# Mutating a minibinder against a DUF2442 protein

A lone tryptophan lies among the aliphatic and acidic side chains of the binding site on our target, a DUF2442 domain-containing protein from Magnetospirillum sp. LM-5.

Target: MCPQAVSEGDRAVAVSPAVRPATSWRIAAVRPLADYRIWVRFNDGREGVVDMADLVNSPEAGLFSSLTDTALFDRAFLLHGAVTWPNGLDLAPDALYDLLKGRTECRLSP

Starting binder: GPNLLLAILLSLRNPKKLPEKFVKIFRYMFSPSEEARKLIKKYRKEIIKIFKKQGLESKEEIKEYLIENHAPNSAKYFVEVLYENQ

Predicted structure:
């Protein structure tokens, strides 16, 4: 297991090592962006931007409200093909895959 | 689609028991939203029945399935809420 976040000053792209045969809807790369967005690329090459601002800033965010701290948000990495943060939060890659079908952007809501 | 949990839920012949916002919550995340917690608890029996039809009858079986086929940390949270006070 090698979650990888690199680089200072620019947001890093984390790439998951291949652990098992690639399922198309698992995420192969993630890059945190400004304004609570992440860029993701899936194993089949689908990619897009996931806007999390509404989710993390919602009064109903629960533990996701911790991601308003951009130092934590920027430490996104991949675990088992899912975008994950060091506090243990993750997002379902299959759900993101469906949201980005035929789109380059989607917005998560609480 | 590629969302196996969503595909299981959509195969139900009685979609009135799983309203669209519940499907949306499963689709995006199972994490600690109060709305998601309320919906998981509200539909607990139906959710367990869905997994039972797939041969997943215990908390641990469901957890292992969701870890393997979904997102590991969200799967653990979902199962804890599903079996809360059970």
């Amino acid at each position: 297991m090698c979650p990888q976040a690199v680089s200072e000053g620019d947001r890093a792209v984390a790439v998951s090592p291949a652990v098992r045969p690639a399922t198309s809807w698992r995420i192969a790369a993630v890059r945190p962006l400004a304004d609570y967005r992440i860029w993701v690329r899936f194993n089949d090459g689908r990619e897009g931007v996931v806007d999390m601002a509404d989710l993390v800033n919602s009064p109903e965010a629960g533990l996701f409200s911790s991601l308003t701290d951009t130092a934590l948000f920027d430490r996104a990495f991949l675990l088992h093909g899912a975008v994950t943060w060091p506090n243990g939060l993750d997002l379902a890659p299959d759900a993101l895959y469906d949201l980005l079908k035929g789109r380059t952007e989607c917005r998560l809501s609480p | 689609g590629p969302n196996l949990l969503l595909a299981i839920l959509l195969s139900l012949r009685n979609p009135k028991k799983l309203p669209e916002k519940f499907v949306k919550i499963f689709r995006y995340m199972f994490s600690p939203s109060e709305e998601a917690r309320k919906l998981i608890k509200k539909y607990r029996k139906e959710i367990i029945k869905i997994f039972k039809k797939q041969g997943l009858e215990s908390k641990e079986e469901i957890k292992e399935y969701l870890i393997e086929n979904h997102a590991p940390n969200s799967a653990k949270y979902f199962v804890e809420v599903l079996y809360e006070n059970q």

Every structure and outcome here is computed, and none is measured. Each round mutates the working design, the best binder so far, and is judged against it. Residues belong to the binder unless marked as the target's.

## Round 1: arginine 27 to tyrosine, isoleucine 50 to alanine, glutamate 68 to isoleucine

Q: What follows from three helix mutations that remove two charges?

A: Predicted affinity rises, and all three are kept. Like the arginine, Tyr27 rests against target Ala95, but it adds a hydrogen bond to target Asp98, a plausible source of the gain. Position 50 makes no lasting contact, and Ile68 preserves a backbone hydrogen bond to target Arg26.

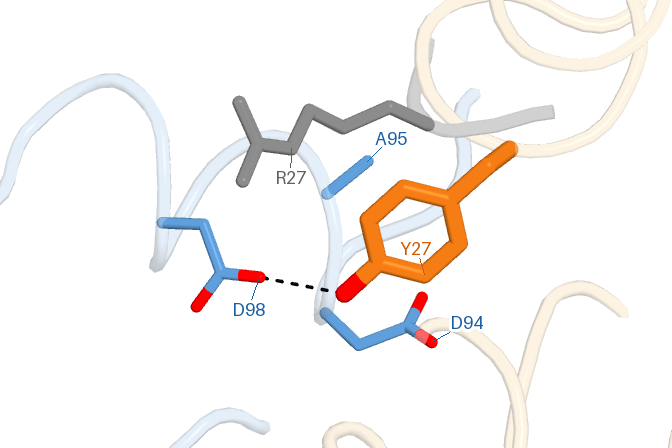
Arginine 27 to tyrosine beside target Asp94, Ala95 and Asp98, with the old side chain gray, the new orange and the target blue. These views use one predicted model apiece and draw its polar contacts as dashes; some don't hold up in repeat predictions, and the text doesn't count them.

## Round 2: lysine 24 to tyrosine, methionine 29 to phenylalanine, isoleucine 68 to leucine

Q: How do two new aromatics and an isomer swap fare?

A: Predicted affinity falls sharply, and the binder cannot be placed reliably. Lys24, in helix 2, had hydrogen-bonded to target Ser109 and Pro110, while Met29 touched target Leu55. Disturbing these may matter more than the conservative change at 68.

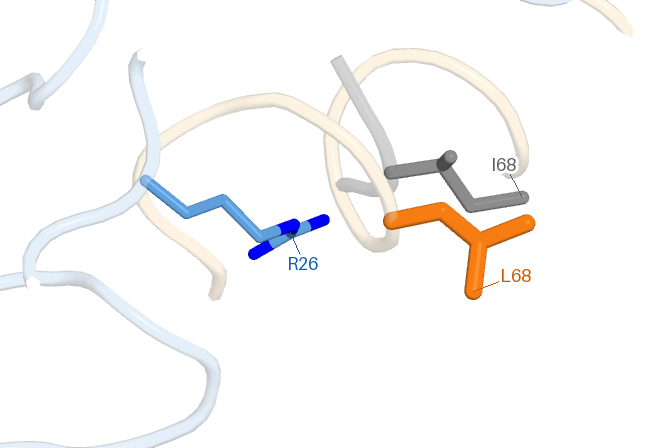
Isoleucine 68 to leucine near target Arg26.

## Round 3: leucine 5 to isoleucine, proline 15 to asparagine

Q: What happens when helix 1 and the following loop change?

A: The predicted effect is positive, and both mutations join the working design. The contacts do not explain it: position 5 only grazes target Asp94, before and after, and position 15 has no stable partner.

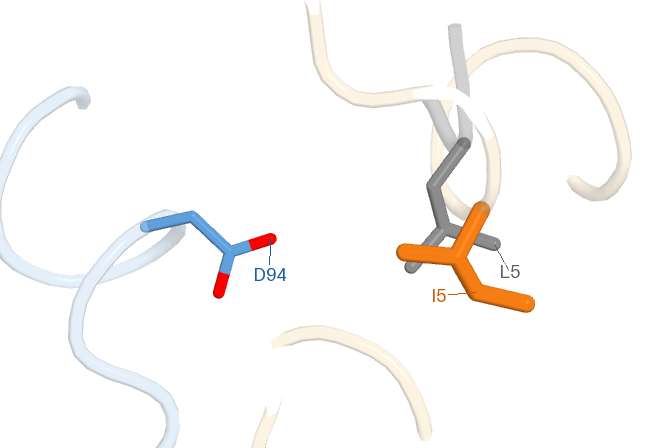
Leucine 5 to isoleucine near target Asp94.

## Round 4: asparagine 3 to histidine, histidine 70 to phenylalanine, proline 72 to tryptophan

Q: What do new aromatic rings do in helices 1, 4 and 5?

A: They are predicted to weaken binding greatly, leaving the pose uncertain. Phenylalanine cannot reproduce His70's hydrogen bond to target Asp94, and tryptophan is much bulkier than the proline lying against target His80. Asn3 had no persistent contact to lose.

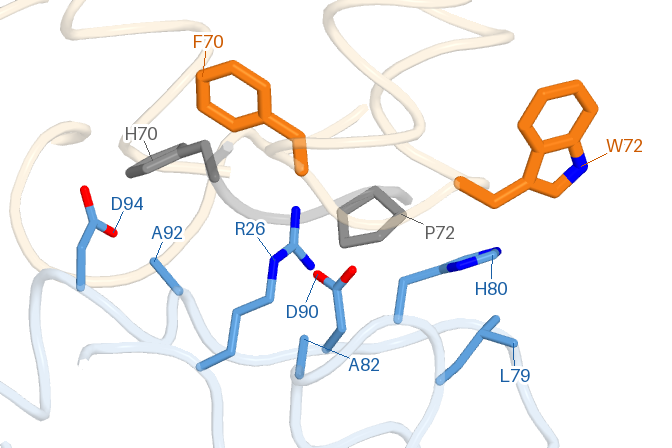
Histidine 70 to phenylalanine and proline 72 to tryptophan, with target His80, Ala92 and Asp94.

## Round 5: asparagine 3 to lysine, lysine 24 to tyrosine, asparagine 69 to aspartate

Q: How does rearranging charge across three helices turn out?

A: The predicted effect is strongly negative. Asp69 settles against target Trp25, and Lys3 finds no partner. Tyr24 loses the lysine's hydrogen bonds to target Ser109 and Pro110, making it a suspect shared with round 2.

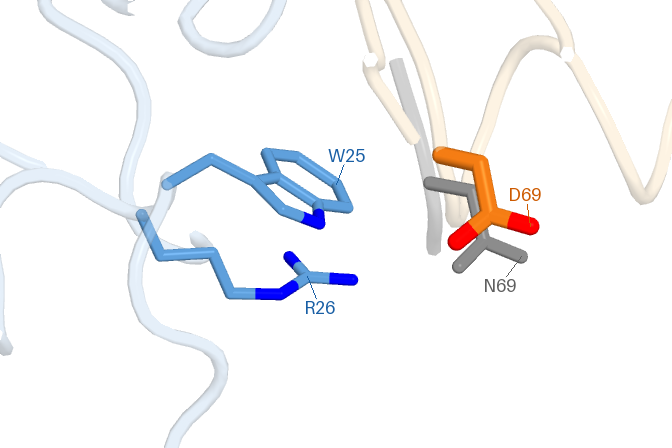
Asparagine 69 to aspartate beside target Trp25 and Arg26.

## Round 6: leucine 6 to lysine, phenylalanine 30 to leucine, proline 72 to lysine

Q: What comes of two helix lysines and a smaller loop residue?

A: Predicted affinity falls steeply, with no dependable pose. Leu6 had no regular contact and Phe30 only brushed target Phe64. Replacing Pro72, which met target His80, with a flexible, charged chain may be the costlier step.

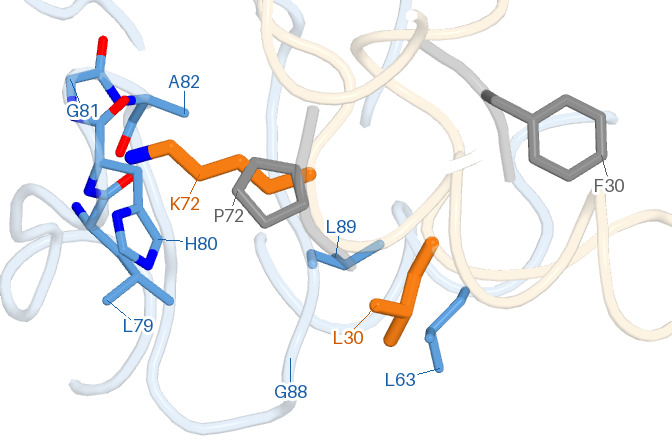
Phenylalanine 30 to leucine and proline 72 to lysine, overlaid on the earlier pose near target Leu63 and His80.

## Round 7: tyrosine 27 to leucine, proline 72 to serine, asparagine 73 to histidine

Q: What if helices 2 and 5 change together?

A: This is predicted to weaken binding severely, and no trustworthy pose emerges. Leucine lacks the hydroxyl for bonding to target Asp98. Pro72's contact with target His80 and Asn73's hydrogen bond to the backbone of target Gly88 are also at stake, so the cause is unresolved.

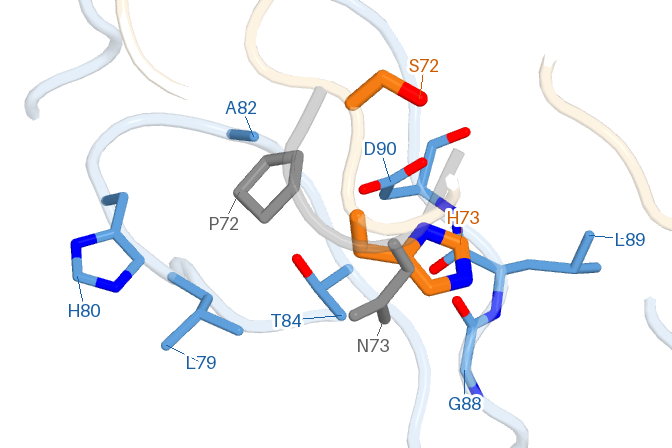
Asparagine 73 to histidine and proline 72 to serine, overlaid on the earlier pose near target His80, Gly88 and Asp90.

## Round 8: serine 11 to leucine, leucine 18 to isoleucine, serine 31 to threonine

Q: What do branched side chains bring to helix 1 and two loops?

A: Predicted affinity rises, and all three carry forward. Positions 11 and 18 stay clear of the target, while Thr31 gives up serine's contacts with target Leu63 and Phe64. Phe30, however, takes over from Met29 against target Leu55 and Phe64, and its ring may suit that hydrophobic patch better.

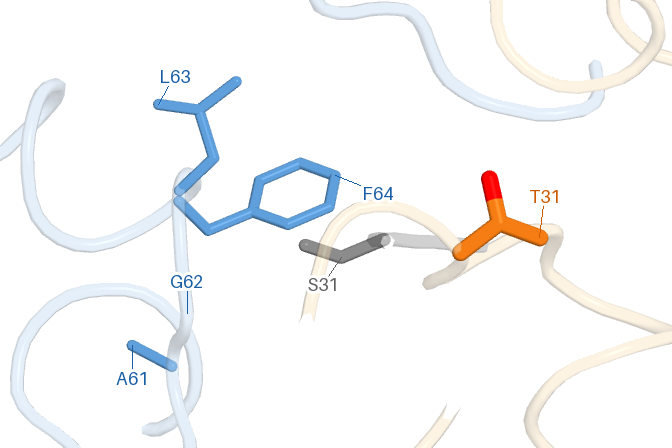
Serine 31 to threonine near target Leu63 and Phe64.

## Round 9: isoleucine 68 to asparagine, proline 72 to tyrosine

Q: How do an amide in helix 4 and a phenol in helix 5 perform?

A: The predicted effect is negative, and large. Asn68 retains the backbone bond to target Arg26. Tyr72 still meets target His80 and adds target Leu79 and Asp90, but neighbouring Ala71 slips from target Ala92 to Asp90. The extra contacts may come at the cost of local fit.

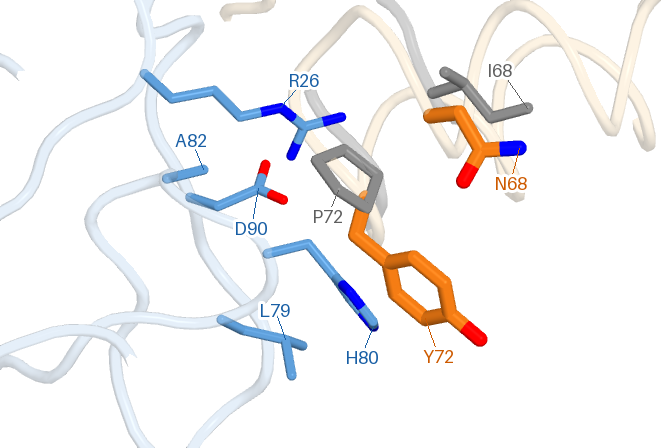
Proline 72 to tyrosine and isoleucine 68 to asparagine, with target Arg26, Leu79, His80 and Asp90.

## Round 10: tyrosine 28 to lysine, proline 32 to leucine, isoleucine 68 to threonine

Q: What results from changing helix 2, the next loop and helix 4?

A: Predicted affinity falls a long way, and the pose is unresolved. Tyr28 had covered target Ala95 and Leu99, a nonpolar surface probably ill-suited to lysine. Pro32's rigidity may have supported its backbone hydrogen bond with target Leu63.

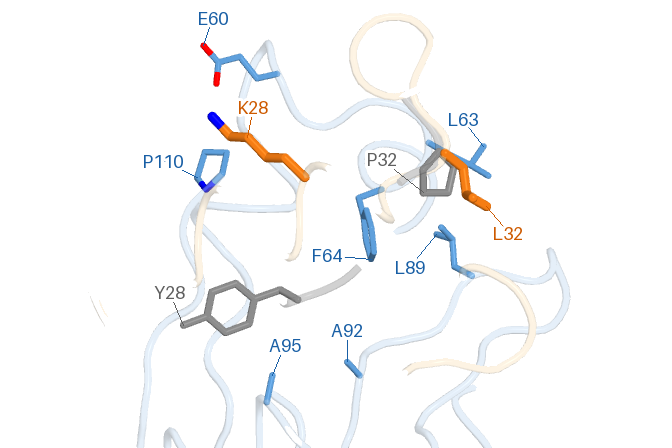
Tyrosine 28 to lysine and proline 32 to leucine, overlaid on the earlier pose near target Leu63 and Ala95.

## Round 11: lysine 24 to isoleucine, asparagine 69 to lysine, asparagine 73 to alanine

Q: What happens when three polar helix residues are replaced?

A: The trio is predicted to weaken binding markedly, with no convincing placement. Asn69 hardly met the target. But isoleucine and alanine cannot make the side-chain hydrogen bonds that tied Lys24 to target Ser109 and Pro110, and Asn73 to target Gly88.

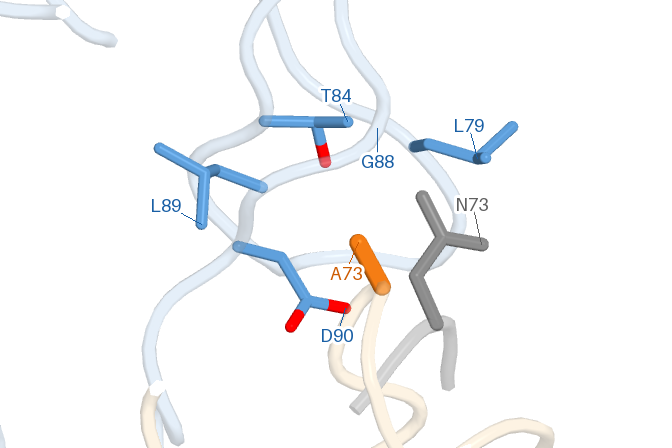
Asparagine 73 to alanine, overlaid on the earlier pose near target Gly88 and Asp90.

## Round 12: leucine 6 to glycine, tyrosine 27 to lysine, proline 72 to alanine

Q: How do two smaller residues and a helix 2 lysine fare?

A: The predicted effect is heavily negative, and the binder shifts. Lys27 abandons target Ala95 and Asp98 for Ser109 and Pro110, perhaps competing with Lys24, which loses its bond to target Ser109. Ala72 merely skims target His80, and Gly6 has no lasting contact.

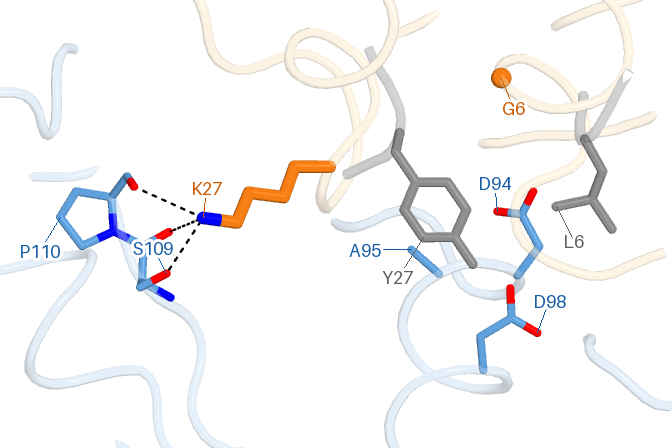
Tyrosine 27 to lysine and leucine 6 to glycine, with target Ala95, Asp98, Ser109 and Pro110.

## Round 13: phenylalanine 30 to arginine

Q: What does a positive charge do at this loop position?

A: Predicted affinity falls. Arg30 still touches target Leu55 and gains a hydrogen bond to the backbone of target Ser109, but loses target Phe64. The new bond apparently does not repay the lost aromatic packing.

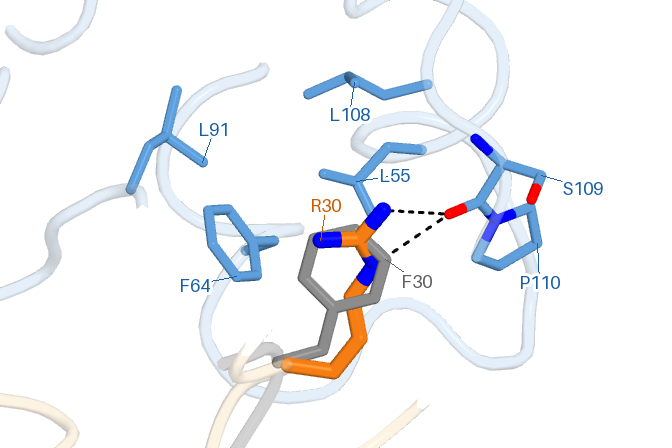
Phenylalanine 30 to arginine among target Leu55, Phe64 and Ser109.

## Round 14: phenylalanine 30 to aspartate, histidine 70 to lysine, alanine 71 to valine

Q: What about an acid, a base and a branched residue together?

A: Predicted affinity falls drastically, without a credible pose. Aspartate likely suits target Leu55 and Phe64 poorly. His70 and Ala71 both lay against target Ala92, where a longer chain and added bulk may not fit.

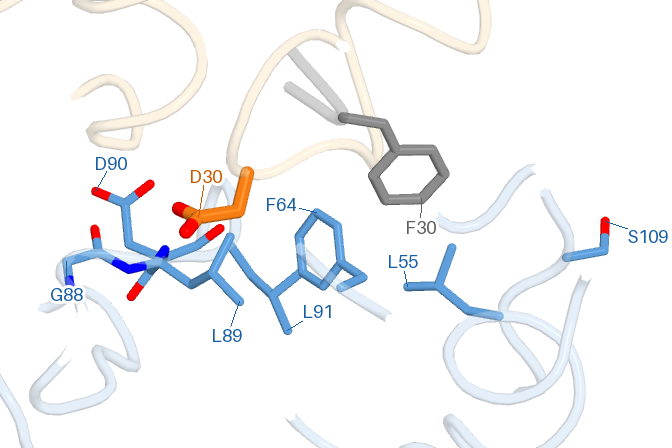
Phenylalanine 30 to aspartate, overlaid on the earlier pose near target Leu55 and Phe64.

## Round 15: lysine 24 to glutamine, alanine 71 to lysine, proline 72 to lysine

Q: What if helix 2 loses a lysine and the start of helix 5 gains two?

A: The predicted effect is sharply negative, and the binder's position is uncertain. Long lysines may crowd target Ala92 and His80, where compact residues sat. Gln24 also removes the charge beside the target's terminal Pro110.

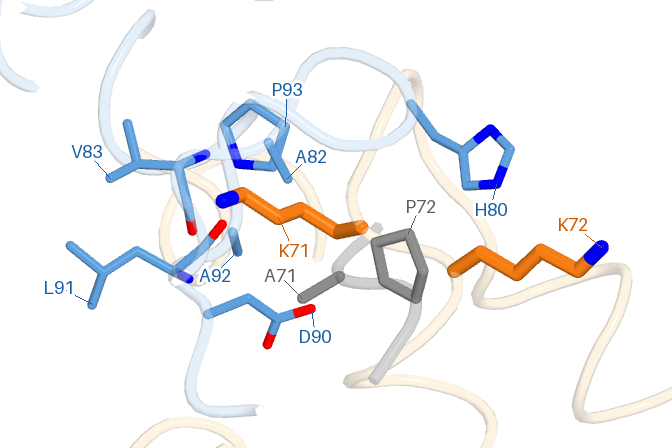
Alanine 71 to lysine and proline 72 to lysine, overlaid on the earlier pose near target His80 and Ala92.

## Round 16: serine 33 to leucine

Q: What does a larger, nonpolar side chain do in the loop after helix 2?

A: It is predicted to strengthen binding greatly, and is kept. Serine scarcely reached target Gly62, whereas leucine nestles against target Ala61, Phe64 and Pro110, probably burying nonpolar surface. Neighbouring Glu34 gains a backbone hydrogen bond with target Glu60.

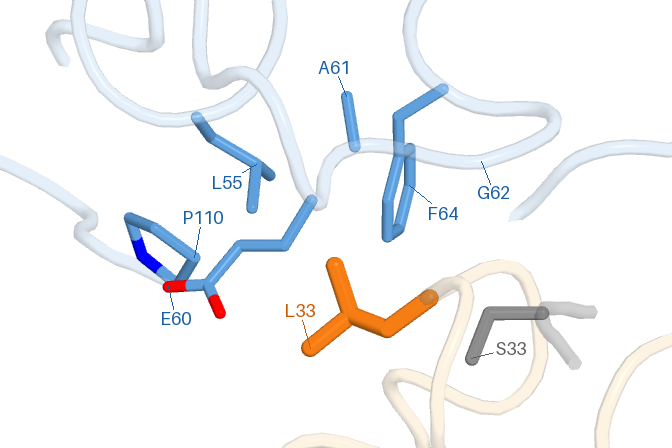
Serine 33 to leucine among target Ala61, Phe64 and Pro110.

## The final design

The best design combines rounds 1, 3, 8 and 16. Its predicted binding is far stronger than the starting binder's, and its interface is modelled with confidence.

Final binder: GPNLILAILLLLRNNKKIPEKFVKIFYYMFTPLEEARKLIKKYRKEIIKAFKKQGLESKEEIKEYLIINHAPNSAKYFVEVLYENQ

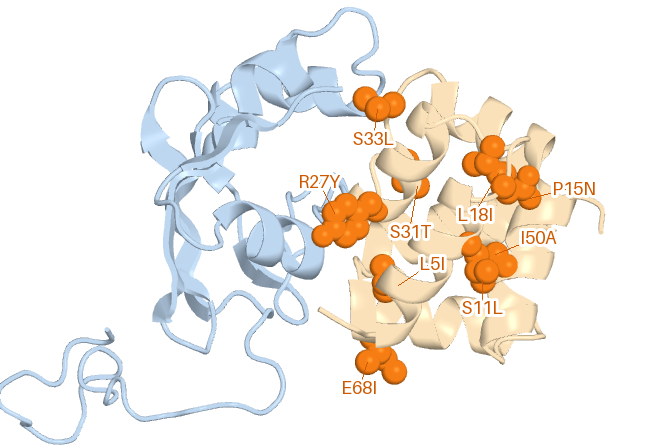
The final complex, with the target pale blue, the binder pale orange and mutated side chains as orange spheres.

## What this target wants

The predictions favor hydrophobic side chains around target Phe64: an aromatic at binder position 30 and leucine at 33, with Pro32 between them. Only 30 and 33 were mutated alone, so the other preferences are less certain.

On helix 2, they favor Lys24 bonding to the target's C-terminal end, Tyr27 reaching target Asp98, and Tyr28 covering target Ala95 and Leu99. Further along, His70, Asn73 and Ser74 supply hydrogen bonds to target Asp94, Gly88 and Asp90, while compact Ala71 and Pro72 fit against target Ala92 and His80.

The predictions argue against charge at 28 or 30, and against removing those hydrogen-bonding groups. Every variant replacing Lys24 or Pro72 also fares far worse, though always in company with other mutations.